Side-chain changes in a minibinder against an Hcp1 family effector

The target was an Hcp1 family type VI secretion system effector from Alphaproteobacteria.

Target sequence: MAIYMKYGSIDGAVTTKGFEKWIELHSLQWGVGRAIGSASRSPESREGSEPSISEVTVTKVMDVASNKLFQDAVAGNLANDVMLKMTSTTKDTVTTFLTYKLSNTGISGYSVSTGGDNPTESLSLNFTKIMITYTGLTPQTQGSPDTVGYDLTQMSKV

Starting binder sequence: SAFRSILRLMRRLFRHFVTENRREARSFRRSARAFERAIDEAQGDEDDDRMIRAFGRLFKALKRVRDAAIADEERRRHQ

This is the structural model for those sequences.
Amino acid sequence: MAIYMKYGSIDGAVTTKGFEKWIELHSLQWGVGRAIGSASRSPESREGSEPSISEVTVTKVMDVASNKLFQDAVAGNLANDVMLKMTSTTKDTVTTFLTYKLSNTGISGYSVSTGGDNPTESLSLNFTKIMITYTGLTPQTQGSPDTVGYDLTQMSKV
Amino acid sequence: SAFRSILRLMRRLFRHFVTENRREARSFRRSARAFERAIDEAQGDEDDDRMIRAFGRLFKALKRVRDAAIADEERRRHQ
């Protein structure tokens, strides 16, 4: 299995057909979140009494995307569209079975580890909306994907 | 493991889609346990077909829970 990321307009090093210039991820972890802002019950604030899905942590080996990702972590806006695709390989075919689309995304945490030959990076992505599309591994599911979404700004089902 | 992370995400989304439909809630919990067992049986094989199919069933169960939660809310607005 391979995990590919398209982070806004930032180009990575992937050469796989259909994912050219995407960023390859080593891991993806949901639920590793920072404390949500105020404890207000205002519709404009995020309530922090329960676990949040507003963040995801990814790991990657340092690549050509790293400098621009770091710049986005330090001074970027919170308006990137980010796509994460999980793939399965059967023979010579790479098939996407799961897609996450994150809206209004920024990098809320960035760290680098140098224990080994190649540096690795850990990025925490904060977003306001997630759309999850399951496409499966068969031609039938690929032609009729299922989508479930959650919009944290409106606290509504989508 | 990426699949255990997905399982955690599916369970968190389930808690957000509150429904009175006990059948769909039980179906989700059953599918989540089946997916968890399939992850364990795959023994780190990230391309294990049984595990990926078990995830597909779990995702469909989550969609049914979401649809039931929407239907519950519609009934409350028309009572």

Every structure and outcome here was computed by a predictive model, and none was confirmed by experiment.

Round 1. The mutation I6R replaced an isoleucine in the binder's first helix that rested against target M86 and L98. Computed binding went down sharply, and the starting design remained the parent. The model could not place the variant on the target with confidence. A long, charged arginine probably suited this nonpolar patch poorly, since burying a charge without a partner is costly.

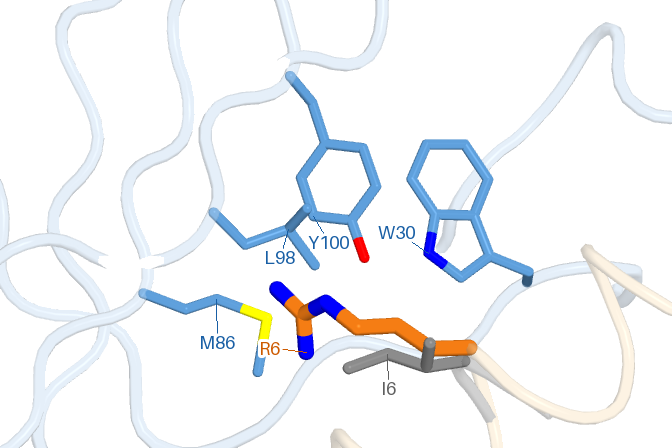
I6R laid onto the parent's pose, with the old side chain in gray, the new one in orange, and target W30, M86, L98 and Y100 in blue. Here and below, any dashes link polar atoms that lie close in one sampled model; the text follows the consensus of the predictions, so the two can differ.

Round 2. In the binder's third helix, K63N changed a lysine that lay against target D146 and V148 and formed a salt bridge with the aspartate. The variant scored below the parent and was set aside. No reliable pose emerged, but asparagine is short and neutral, so loss of the charge pair was a likely cause.

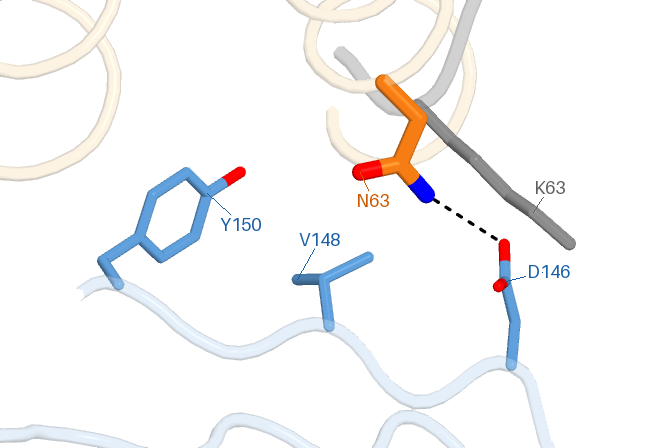
K63N beside target D146, V148 and Y150.

Round 3. F55W enlarged a third-helix aromatic residue that touched target L98 and Y134. It was predicted to weaken binding greatly, and the parent stayed. The position of the variant on the target was uncertain. Tryptophan is hydrophobic too, which suggested that the trouble lay in the size or shape of its double ring.

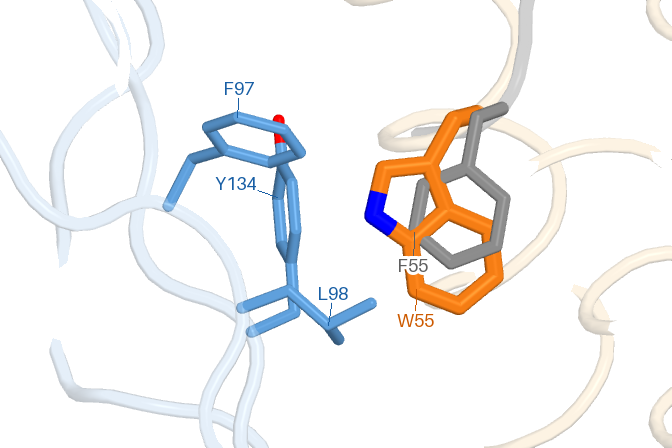
F55W with target F97, L98 and Y134.

Round 4. R12I exchanged a first-helix arginine that leaned on target I53. Computed binding went up, and this variant became the parent. The isoleucine kept the contact with I53 and also reached target V32, although binder D47 lost its hydrogen bond to the backbone of target M1. A branched hydrocarbon probably matched these aliphatic neighbours better than a side chain ending in a charge.

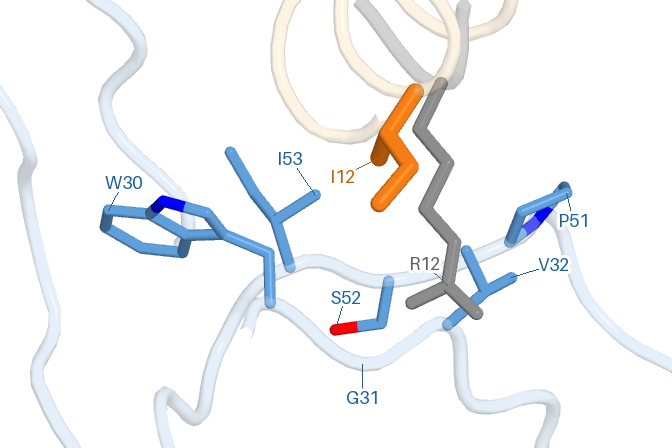
R12I among target W30, V32, P51 and I53.

Round 5. F59Y added a hydroxyl to a third-helix ring that sat among target I132, Y134, D146 and V148. By the model, the variant was far less likely to bind than the R12I parent, and it was dropped. It gave no dependable pose. The hydroxyl may have lacked room, or been buried without a hydrogen-bond partner.

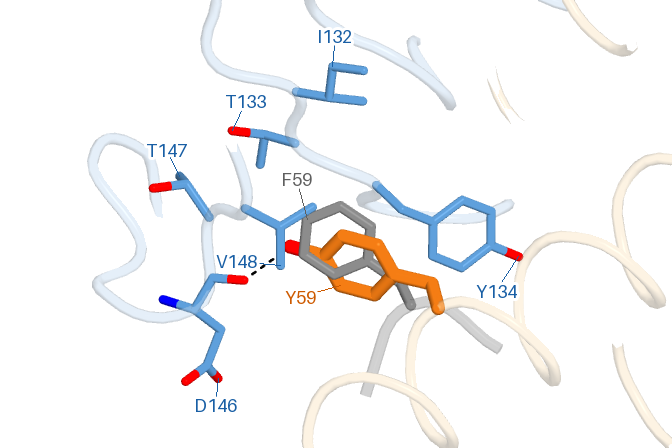
F59Y with target I132, Y134, D146 and V148.

Round 6. R66L replaced a third-helix arginine that hydrogen-bonded to the backbone of target T147 and V158 and lay against K157. The result scored far below the parent, so arginine was retained. The model found no convincing arrangement of the complex. A leucine side chain cannot donate hydrogen bonds, and losing those links to the target backbone plausibly explained the fall.

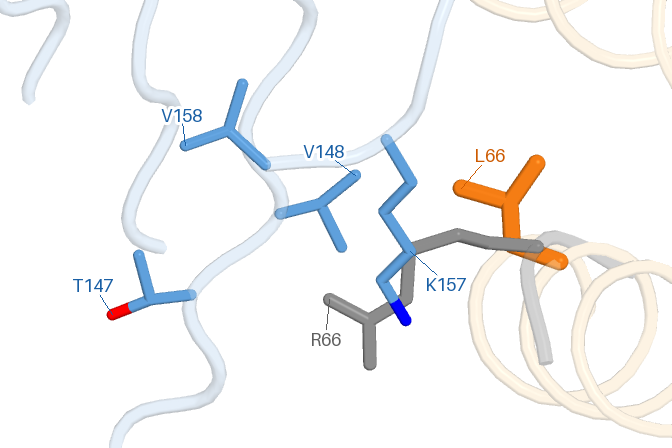
R66L near target T147, V148, K157 and V158.

Round 7. A69S altered a third-helix alanine that only grazed target K157. Computed binding went down steeply, and the mutation was discarded. The variant could not be positioned reliably, and so faint an original contact did not explain the effect. Serine's lower tendency to form a helix may have contributed.

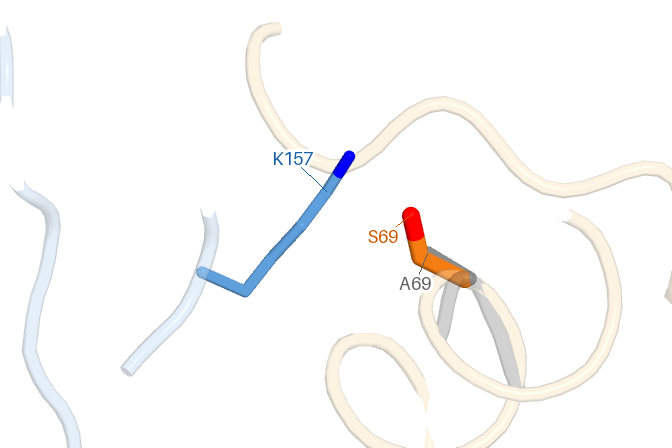
A69S laid onto the parent's pose, next to target K157.

Round 8. Back in the first helix, L9W changed a leucine nestled against target W30, Y100 and I132. The model predicted much weaker binding, leaving the parent in place. There was no trustworthy pose to inspect. With large target rings already around this position, tryptophan probably needed more space than was available.

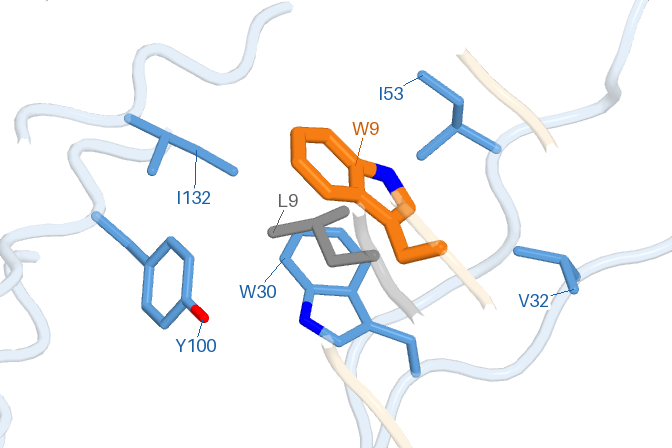
L9W among target W30, V32, I53, Y100 and I132.

Round 9. F3S removed a ring near the start of the first helix that contacted target M1 and F97. The variant scored about level with the parent and was not carried forward. Serine merely brushed M1, while binder D47 regained its hydrogen bond to that residue's backbone. Either the ring contributed little, or the restored bond offset its loss.

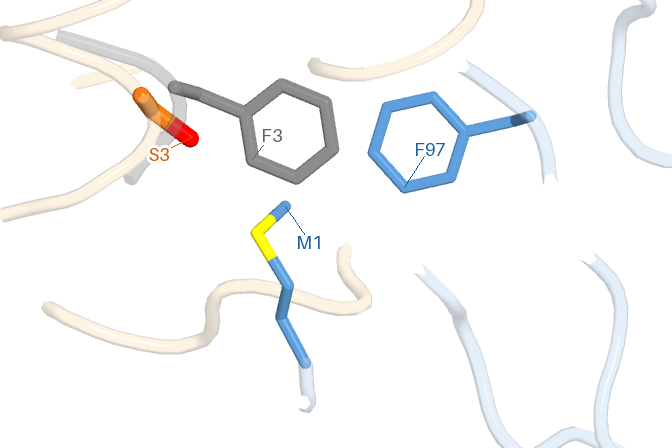
F3S with target M1 and F97.

Round 10. H16L replaced a first-helix histidine that touched target P51 and Y150 and hydrogen-bonded to the P51 backbone. It was predicted to strengthen binding greatly, making R12I+H16L the parent. Leucine gave up the hydrogen bond but kept both neighbours and added target I53, and the bond from binder D47 to the target M1 backbone returned. One helical turn from binder I12, the leucine probably extended a nonpolar surface over I53 that was worth more than the histidine's polar contact.

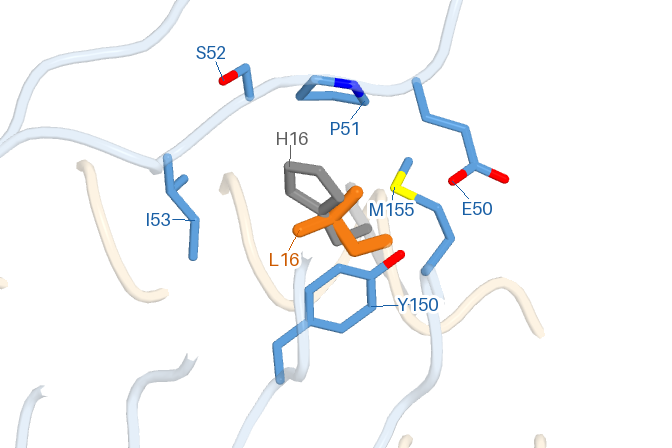
H16L with nearby target residues, including P51, I53 and Y150.

Round 11. S5K lengthened a first-helix residue that hydrogen-bonded to the backbone of target L28 and W30 and touched Q29. Computed binding went down, and serine stayed. Lysine preserved only the Q29 contact. Elsewhere, binder D47 settled against target S88 and bonded to the T89 backbone, but this apparently did not compensate for losing a small hydroxyl that could approach the target's main chain closely.

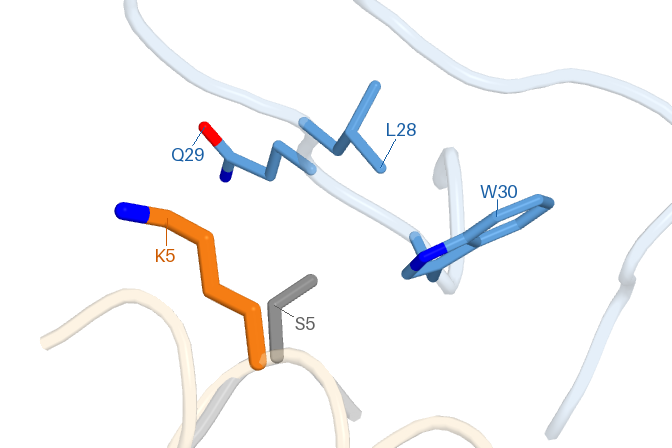
S5K beside target L28, Q29 and W30.

Round 12. I70V trimmed one carbon from a third-helix isoleucine that rested on target K157. The variant scored far below the parent and was not kept. Valine had no persistent contact with the target. Binder S5 also lost its bond to the target W30 backbone, and binder K60 its salt bridge with target D146. The shorter side chain may have failed to reach K157 and let the binder shift.

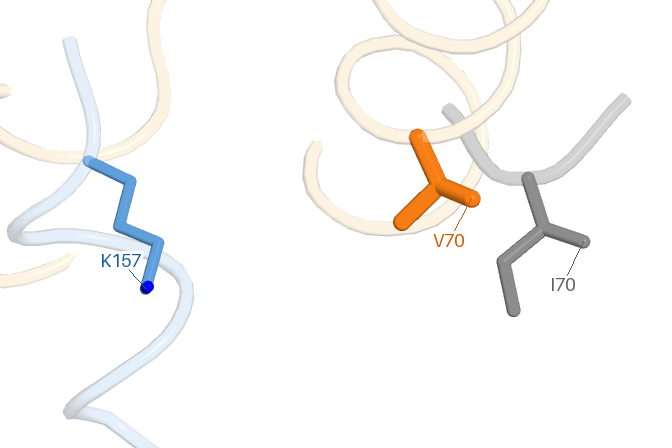
I70V next to target K157.

Round 13. F55M put a flexible side chain in place of the binder ring that met target L98 and Y134. Computed binding was essentially unchanged, and the parent kept its phenylalanine. Methionine touched target F97 and Y134, while binder D47 lost its bond to the target M1 backbone. Taken with F55W, this suggested that the site accepted nonpolar groups of moderate size, whether aromatic or not.

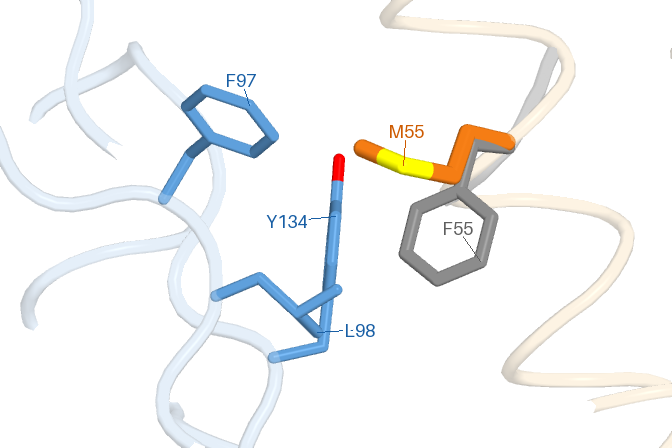
F55M with target F97, L98 and Y134.

Round 14. I70E introduced a negative charge where the binder's isoleucine lay against target K157. The variant was less likely to bind, by the model, and isoleucine remained. Glutamate maintained the contact and even formed a salt bridge with K157. Exposed charge pairs often gain little over contact with water. Both mutations here fitted a preference for a nonpolar side chain long enough to reach the lysine.

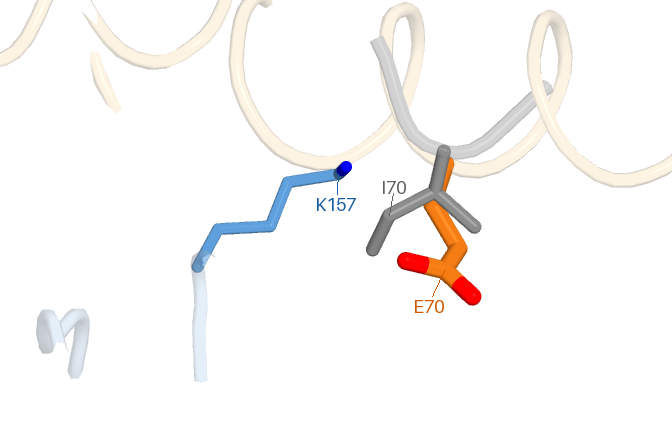
I70E next to target K157.

Round 15. I39L changed the branching of a second-helix residue that made no lasting contact with the target. Computed binding went down by a wide margin, and the parent was retained. Leucine did not engage the target either, but binder L16 lost its contact with target I53. Altered packing between the binder's helices may have disturbed the binding face, though the contacts alone did not establish this.

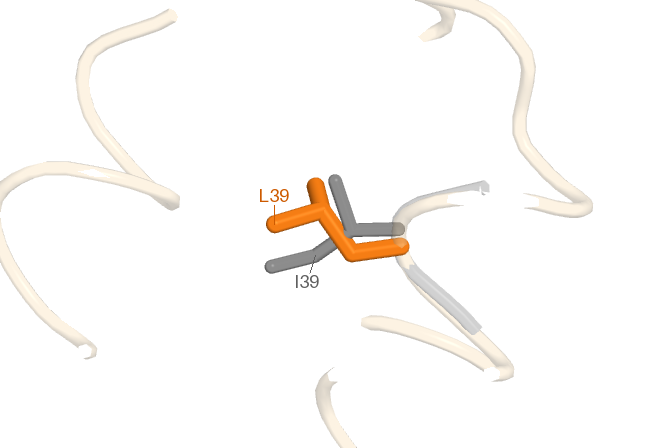
I39L in the binder, with no target residue near enough to be drawn.

Round 16. D48E added a methylene to a third-helix aspartate that had no stable partner on the target. The variant scored above the parent, so R12I+H16L+D48E was carried forward. Glutamate touched target M1 and hydrogen-bonded to its backbone and to target S88, taking over these bonds from binder D47. Binder E46 lost contact with M1, while binder A2 gained it and binder D49 met target L137. The extra reach probably let position 48 make these bonds with better geometry than its neighbour had.

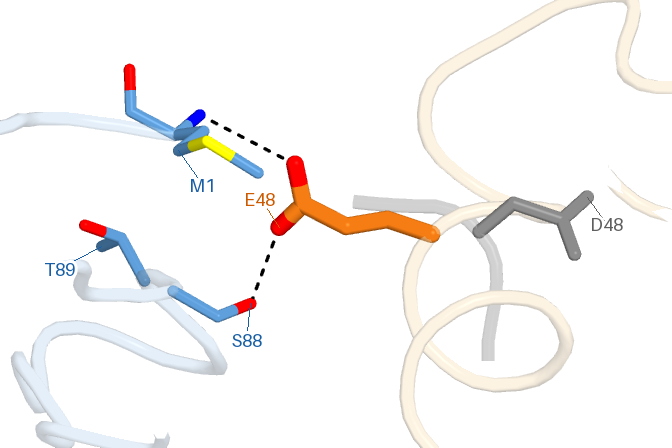
D48E with target M1, S88 and T89.

Round 17. D49M replaced the adjacent binder aspartate, which now lay against target L137. Predicted binding held about steady, and the mutation was not adopted. Methionine also touched L137, while binder E48 no longer packed against target M1. Any benefit from a more hydrophobic partner for L137 may have been small, or cancelled by that loss.

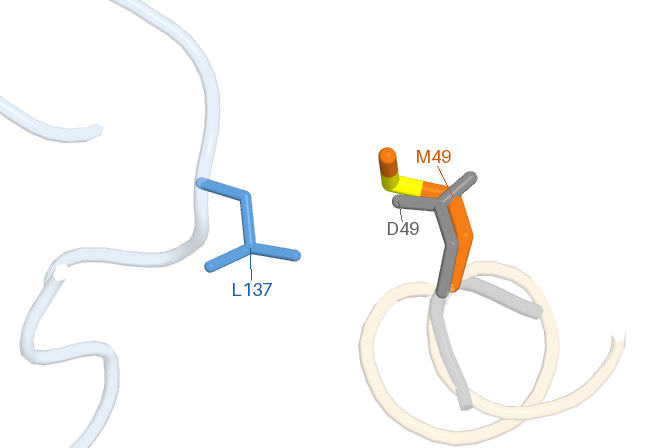
D49M beside target L137.

The best design of the series was R12I+H16L+D48E, which scored far above the starting design and had a confidently predicted interface.

Final binder sequence: SAFRSILRLMRILFRLFVTENRREARSFRRSARAFERAIDEAQGDEDEDRMIRAFGRLFKALKRVRDAAIADEERRRHQ

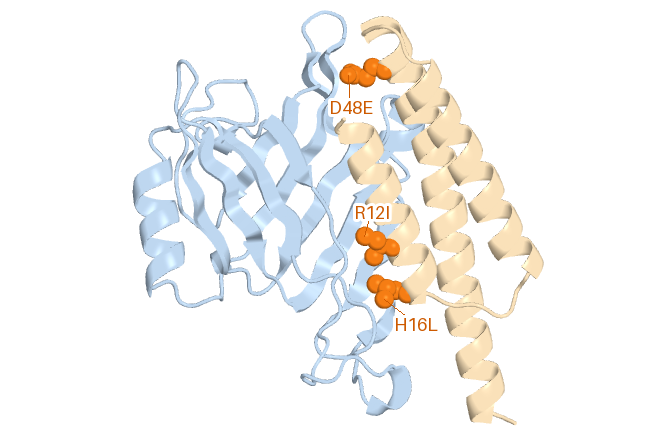
The whole final complex, with the target in pale blue, the binder in pale orange, and the side chains changed by R12I+H16L+D48E as orange spheres.

The predictions favored a binder whose first and third helices laid closely fitting nonpolar side chains over the target's strands and neighbouring loops. On the first helix, this meant medium-sized aliphatic residues: I6 against target M86 and L98, L9 against target W30, Y100 and I132, I12 against target V32 and I53, and L16 against target P51 and Y150. On the third, position 55 accepted phenylalanine or methionine beside target Y134, position 59 preferred phenylalanine to tyrosine, and position 70 did best with isoleucine against target K157.

Around this core, the model favored polar side chains of suitable reach: a small serine at binder position 5 for the target backbone at L28, glutamate at 48 for target M1 and S88, lysine at 63 for target D146, and arginine at 66 for the backbone of target T147 and V158. Binder positions 3 and 49 tolerated the mutations tried. The predictions argued against arginine at 6, tryptophan at 9 or 55, and removing the polar anchors. They also penalized the seemingly mild I39L, A69S and I70V, so even conservative changes at the edge of the interface, or away from it, could cost much of the computed binding.